Fitting a nanobody to the helical face of a tetratricopeptide repeat protein

The chemical problem at this site is that greasy and charged groups lie side by side. The target, a tetratricopeptide repeat protein from Actinomyces, presents helices on which leucines and a tyrosine sit among carboxylates, threonines, glutamines and arginines. A binder has to cover the hydrocarbon without stranding the polar groups around it. Every structure and outcome here comes from computation, and no affinity has been measured.

Target sequence: NLANAYQAAGRLDDAITLFEQTLTDRTRILGPDHPDTLTSLHNLANAYQAAGRLDDAITLFEQTLEDSTHILGPDHPLTLTTRNNLASAYRAAGRFEEADKLFETPSDLEEGDQDSTDHDPDQETGD

Starting nanobody, 125 residues: QVQLVESGGGSVQAGGSLRLSCAASGTFFRIFILGWFRQAPGKEREGVAALNTKRGTTYYADSVKGRFTVSLDNAKNTVYLQMNSLKPEDTALYYCAAKLFISRSALPPELYAYWGQGTQVTVSA

The two are predicted to dock like this:
Amino acid sequence: NLANAYQAAGRLDDAITLFEQTLTDRTRILGPDHPDTLTSLHNLANAYQAAGRLDDAITLFEQTLEDSTHILGPDHPLTLTTRNNLASAYRAAGRFEEADKLFETPSDLEEGDQDSTDHDPDQETGD
Amino acid sequence: QVQLVESGGGSVQAGGSLRLSCAASGTFFRIFILGWFRQAPGKEREGVAALNTKRGTTYYADSVKGRFTVSLDNAKNTVYLQMNSLKPEDTALYYCAAKLFISRSALPPELYAYWGQGTQVTVSA
């Protein structure tokens, strides 16, 4: 019921605070590309989703997926887990087309690129 | 890594204006929040203004609302702080900082991993 959900969200706020600090510390000490830092980013995304902060969770899962794919590889366990969790978060947000596209091959993207490559918030330029 | 370089500080009389710049280099796409902080002598560093680089959302400390404006030039990876109606109380060393993830609050400094060296703003009565 609503009272129980609010109580759980309260404890999750404390957990989020700890995950945020851990992520910040690992970023400073280990760097943003270290596997433990990437794991912390994933854990924070999970905590946001559990707390009902779905848009924030999606943002963090998207970041984690991009970084882990590039740094650890597309078949790394963190990459695979993050892709599945992001798909689940997209579906929870009603963003079904975006969830489905996570499992498309490059040739699928090539044929439908006009509507699938425009996610305007980021530049995808590799420096 | 992310490198941040502030500029635009200086001296101005009360009521005047200054515009600070913060050029971000390195892996800019990793930055989710760019924030401006200040530290006056004998005081703790405090958040002044911040901007979510992905959505454009802005955040301001109550003490500067209506007087300061933060903005981003994506083409130059540069965030600006326009400071109008300056008061002697605004005198401080101003820092740019970057947070590499979205978080619940934008202004507290403890979640910012990268910091510039600061630029001095002095406002005389």
């Amino acid at each position: 019921n609503l009272a129980n959900a609010y109580q759980a969200a309260g404890r999750l706020d404390d957990a989020i605070t700890l995950f945020e600090q851990t992520l910040t510390d690992r970023t400073r000490i280990l760097g943003p590309d270290h596997p433990d830092t990437l794991t912390s980013l994933h854990n924070l995304a999970n905590a946001y989703q559990a707390a009902g902060r779905l848009d924030d969770a999606i943002t963090l899962f998207e970041q984690t997926l991009e970084d882990s794919t590039h740094i650890l590889g597309p078949d790394h366990p963190l990459t695979l887990t993050t892709r599945n969790n992001l798909a689940s978060a997209y579906r929870a947000a009603g963003r079904f087309e975006e969830a489905d596209k996570l499992f498309e091959t490059p040739s699928d993207l090539e044929e439908g690129d006009q509507d699938s490559t425009d996610h305007d918030p980021d530049q995808e330029t590799g420096d | 890594q992310v490198q941040l370089v502030e500029s635009g500080g200086g001296s101005v009389q009360a009521g005047g204006s200054l515009r600070l710049s913060c050029a971000a280099s390195g892996t800019f796409f990793r930055i989710f929040i760019l924030g401006w902080f200040r530290q006056a002598p004998g005081k703790e560093r405090e958040g002044v203004a911040a901007l979510n680089t992905k959505r454009g959302t802005t955040y301001y400390a109550d003490s500067v609302k209506g007087r300061f404006t933060v903005s981003l030039d994506n083409a130059k990876n540069t965030v600006y702080l326009q400071m109008n109606s300056l008061k002697p109380e605004d005198t401080a060393l101003y820092y740019c900082a970057a947070k590499l993830f979205i978080s619940r609050s934008a202004l507290p400094p403890e979640l910012y991993a990268y910091w510039g060296q600061g630029t001095q703003v002095t406002v005389s009565a």

Numbering runs sequentially along each chain, without an antibody scheme. At the outset, the binder's CDR3 lays Phe101 against target Glu20, Leu23 and Leu44, while in CDR1 Arg30 forms salt bridges with target Asp33 and Asp67. Each step mutates the best design so far, the parent.

Predicted binding after the first step, F101L/R104K/L111P, is far worse than the parent's. All are CDR3 positions: besides Phe101's packing, Arg104 paired with target Glu20, and Leu111 lay on target Glu20 and Gln21. The variant has no reliable pose, so the loss cannot be apportioned.

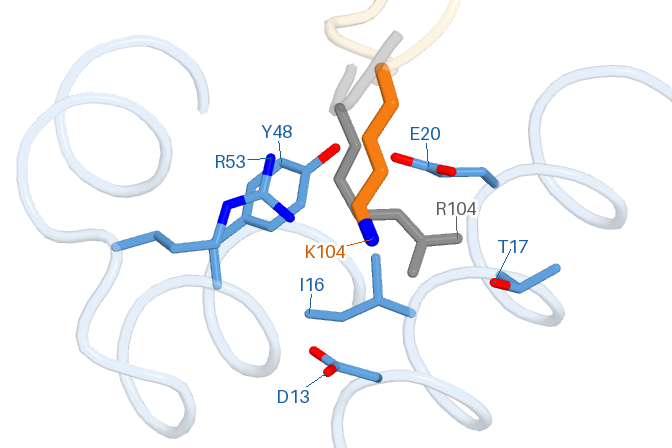
R104K near target Asp13, Glu20 and Arg53, with the old side chain gray, the new one orange and target residues blue. The close-ups each come from a single predicted structure, whose polar contacts are dashed; a bond that most other predictions lack is treated as absent in the text.

The F29E/S103L/A113G variant shows sharply reduced predicted binding and no dependable placement. In the parent, Phe29 in CDR1 made no lasting contact, while in CDR3 Ser103 grazed target Glu20, Tyr48 and Arg53, and Ala113 rested on target Thr27. Added charge, bulk or flexibility could each be responsible.

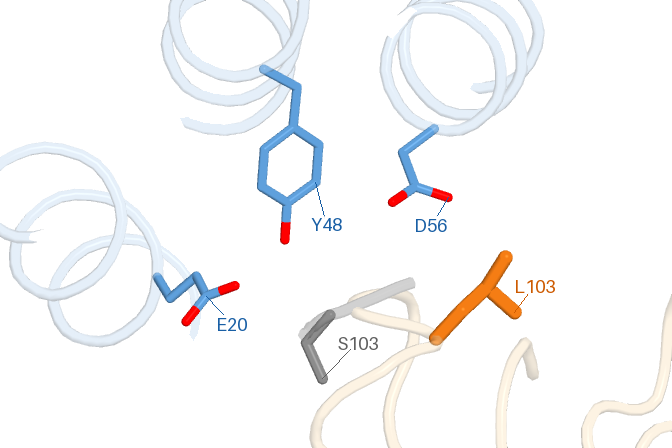
S103L, overlaid on the parent's pose, with target Glu20, Tyr48 and Asp56.

F101Y/I102R/Y114I is modelled to engage the target far less strongly than the parent. Tyr101 still packs among target leucines but leaves Glu20. Arg102 forms a salt bridge with target Asp56, yet the backbone hydrogen bond from Ile102 to target Tyr48 disappears, and Ile114 only brushes target Thr27, where tyrosine packed. The new ion pair apparently cannot pay for the rest.

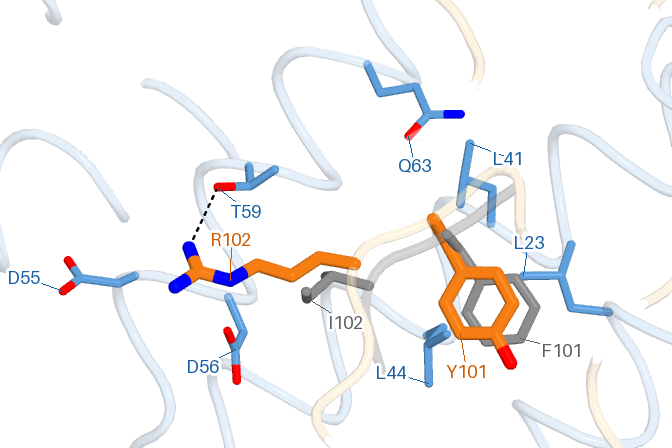
F101Y and I102R with target Leu23, Leu44, Asp56 and Thr59.

With F29S, expected affinity is about unchanged, and the parent stays. Neither side chain holds a steady target contact, so the phenyl ring seems to contribute little.

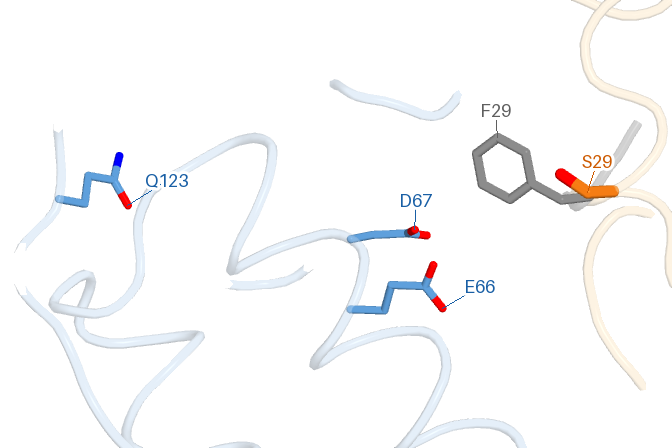
F29S with target Glu66, Asp67 and Gln123.

Computed binding after F101Y/I102G/L111E falls far below the parent's, with no convincing pose. Glycine removes the side chain that lay on target Asp56, and Glu111 would bring a carboxylate close to target Glu20. Either could hurt, as could the hydroxyl on Tyr101.

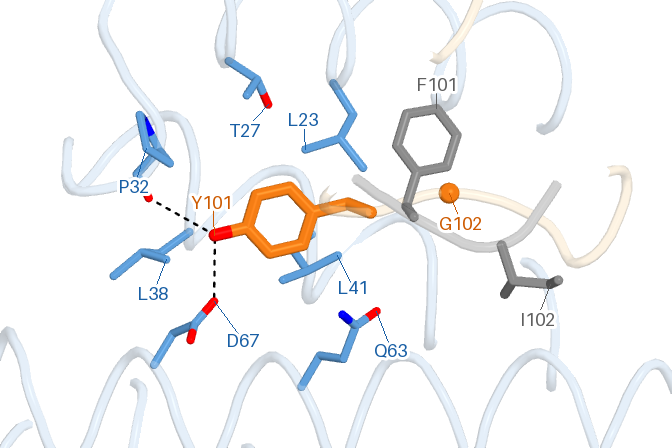
F101Y and I102G with target Leu23, Thr27 and Leu41.

The F29Y/I102P/A106G variant shows improved predicted binding and becomes the parent. The pose shifts. Pro102 keeps the backbone bond to target Tyr48 and packs on Tyr48 and Leu60 as well as Asp56. Tyr29 just reaches target Asp33, Gln63 and Asp67, while CDR3 position 106 stays out of contact. Binder Phe32 gains target Leu60, and Arg104 lets go of target Asp13 and Ile16. Proline may brace the loop in a useful shape, though its effect is not isolated.

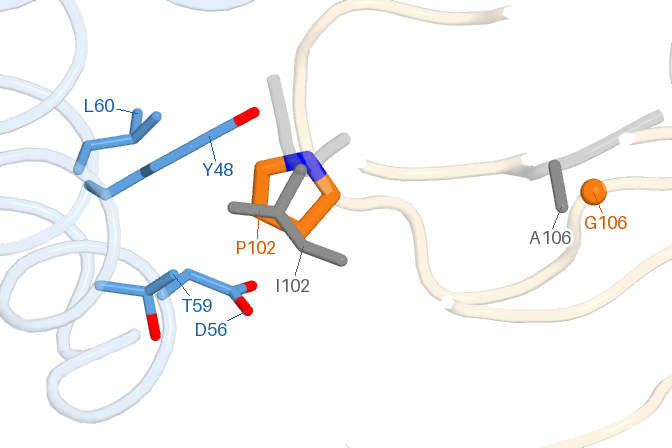
I102P and A106G with target Tyr48, Asp56, Thr59 and Leu60.

R55G/S103K is predicted to hold the target much less strongly than the new parent and yields no trustworthy pose. Glycine deletes the salt bridge between CDR2 Arg55 and target Asp55, and lysine puts a positive charge where Ser103 skimmed target Arg53. Both are plausible electrostatic penalties.

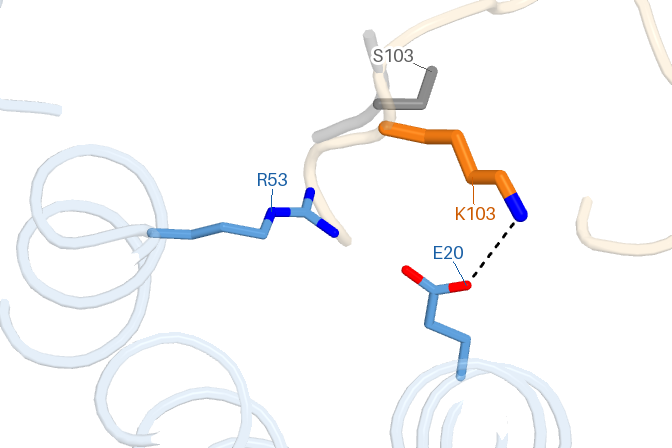
S103K with target Glu20 and Arg53.

F32L greatly reduces expected affinity. The CDR1 phenylalanine spanned target Thr59, Leu60 and Gln63, whereas leucine reaches only Thr59. Since this mutation stands alone, I infer that hydrophobicity is not enough here and that the flat ring's coverage matters.

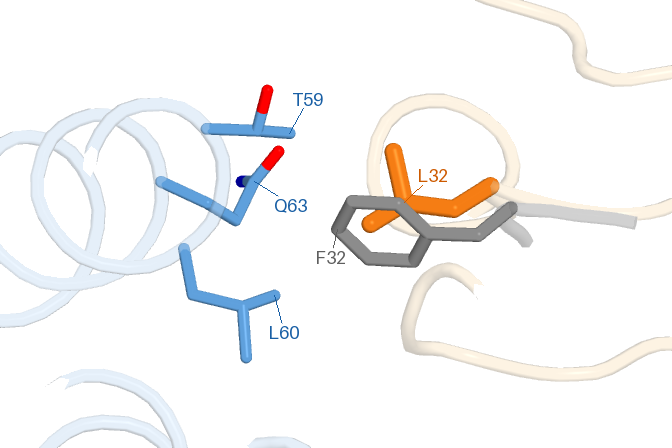
F32L with target Thr59, Leu60 and Gln63.

Modelled binding after R30I/P102W is much worse than the parent's, and no pose is well defined. Isoleucine cannot reproduce Arg30's salt bridge to target Asp67 or its hydrogen bond to the backbone of target Pro32. Tryptophan may also be too large for proline's seat against target Tyr48, Asp56 and Leu60.

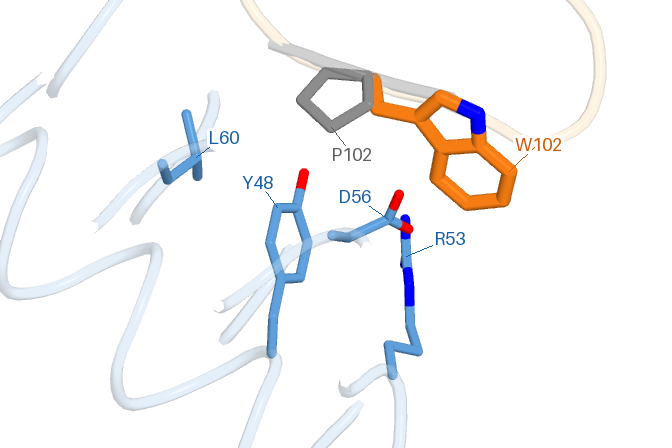
P102W, overlaid on the parent's pose, with target Tyr48, Arg53, Asp56 and Leu60.

The F32H variant shows better computed binding and is carried forward. Histidine keeps the packing on target Thr59 and Leu60 and now hydrogen-bonds to Gln63. Elsewhere, Tyr29 gains a hydrogen bond to target Asp67 and the Pro102 backbone gains one to target Arg53, although Arg30 loses its bond to target Pro32. A flat ring with a polar edge seems to suit a patch where leucine adjoins an amide.

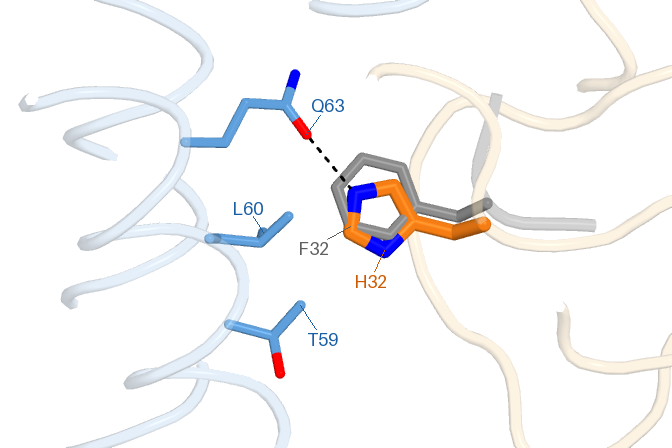
F32H with target Thr59, Leu60 and Gln63.

H32S/K54N is expected to engage the target far more weakly than this parent. Ser32 gives up target Thr59 and Leu60 and scarcely meets Gln63, and in CDR2 Asn54 only grazes the Thr59 on which lysine packed. Both replacements are probably too short.

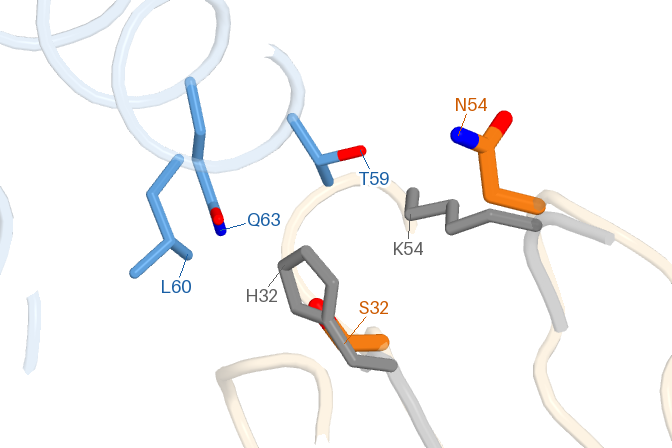
H32S and K54N with target Thr59, Leu60 and Gln63.

Predicted affinity drops with N52S/K54R. CDR2 position 52 has no steady contact either way, but Arg54 trades lysine's packing on target Thr59 for glancing contact with Thr59 and Gln63, and His32 comes off target Leu60. Keeping the charge does not keep the fit, though Ser52 could be acting indirectly.

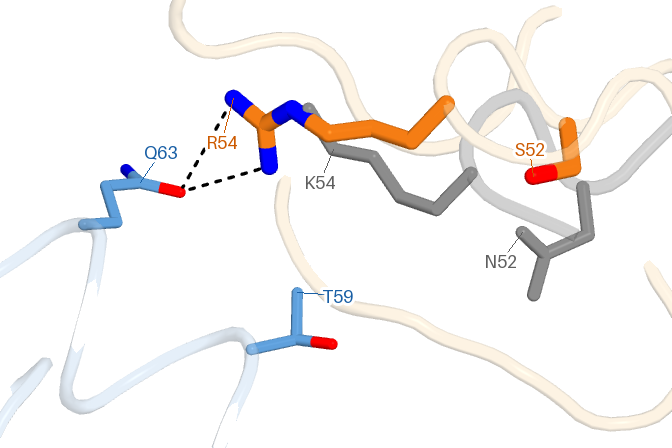
K54R and N52S with target Thr59 and Gln63.

Binding after H32Q/R55A is computed to be far poorer than the parent's. Gln32 packs on target Leu60 but loses Thr59 and the hydrogen bond to Gln63. Ala55 abandons target Asp55, where arginine packed and bonded to the backbone. Glutamine appears not to replace the ring, but the two losses are confounded.

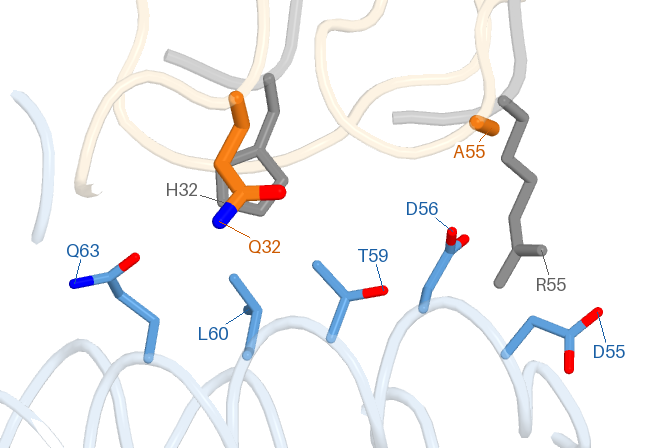
H32Q and R55A with target Asp55, Thr59, Leu60 and Gln63.

The Y29F/P102I variant shows heavily reduced predicted binding, without a credible pose. These reversions remove the hydroxyl available to target Asp67 and the proline ring that lay on target Tyr48, Asp56 and Leu60. At least one of the two evidently matters in this parent.

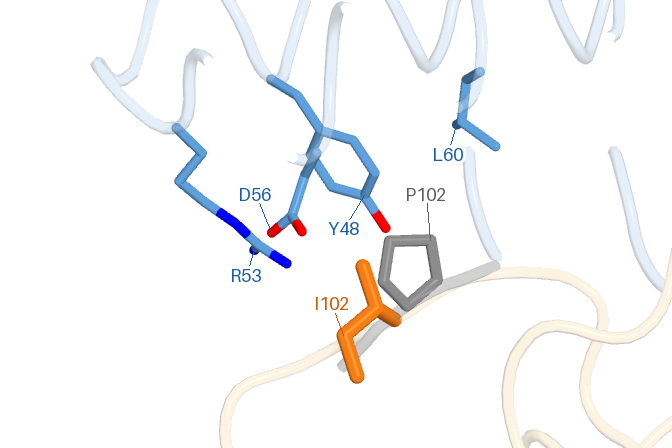
P102I, overlaid on the parent's pose, with target Tyr48, Arg53, Asp56 and Leu60.

L100H/R104K/Y114F, all in CDR3, is modelled to bind less strongly than the parent. His100 packs on target Thr27 as leucine did, and Phe114 now packs there too. Lys104 hardly reaches target Arg53, against which arginine packed despite their like charges. That lost packing may count, but the contacts do not settle it.

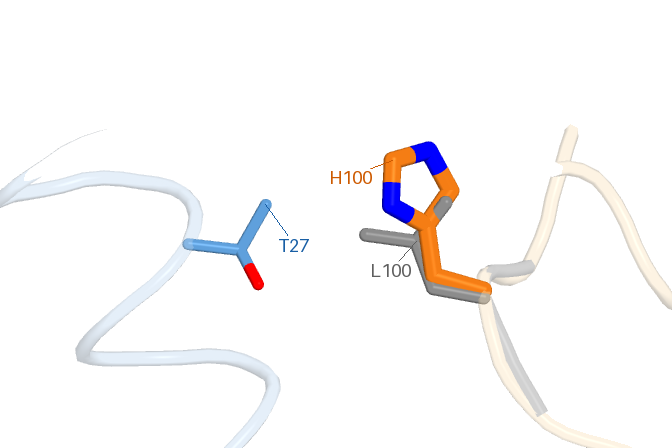
L100H with target Thr27.

Expected affinity improves with K99M/P108S, and both mutations are kept. Neither CDR3 position has a steady target contact before or after, so the effect is presumably on loop shape. Ser103 gains a hydrogen bond to target Glu20, the Tyr112 backbone bonds to target Arg28, and Ala113 returns to target Thr27. Leu100 leaves that threonine, and Pro102 loses its backbone bond to target Tyr48.

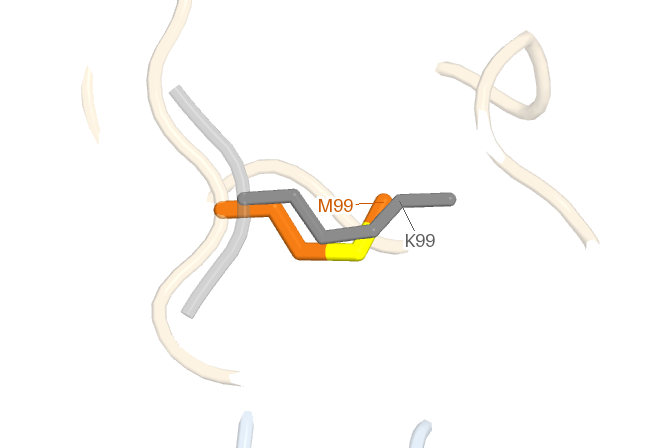
K99M, with no target residue close enough to be drawn.

The best design overall therefore carries F29Y/F32H/K99M/I102P/A106G/P108S. It is predicted to bind far better than the start, with a confidently modelled interface.

Final sequence: QVQLVESGGGSVQAGGSLRLSCAASGTFYRIHILGWFRQAPGKEREGVAALNTKRGTTYYADSVKGRFTVSLDNAKNTVYLQMNSLKPEDTALYYCAAMLFPSRSGLSPELYAYWGQGTQVTVSA

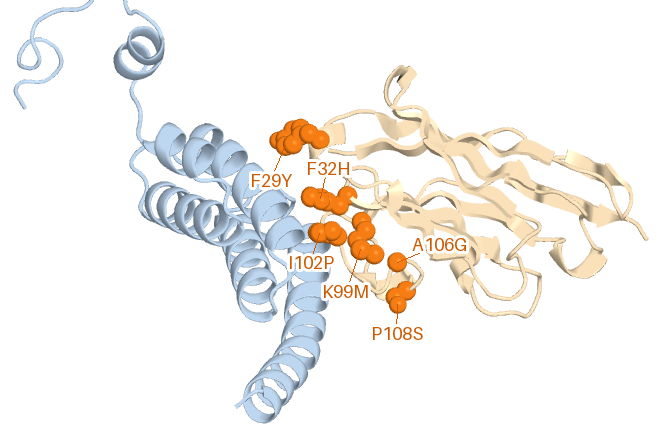
The final complex, with the target pale blue, the binder pale orange and side chains that differ from the start as orange spheres.

What the predictions favor is close packing on the target's leucines, surrounded by matched polar partners. In CDR3, that means Phe101 on target Leu23, Leu44 and Leu60, a compact Pro102 against target Tyr48 and Asp56, and a small hydroxyl at 103 for target Glu20, with residues 111 to 114 lying along target Glu20 to Arg28. In CDR1, it means Tyr29 and Arg30 facing target Asp67, and a hydrogen-bonding ring, His32, on target Leu60 and Gln63. In CDR2, Lys54 covers target Thr59 and Arg55 now pairs with target Asp56.

The clearest thing to avoid is losing the ring at binder position 32. The predictions also disfavor removing Arg30 or Arg55, swapping lysine and arginine at 54 or 104, and putting bulky residues at 102 or 103, although those lessons rest on combined mutations.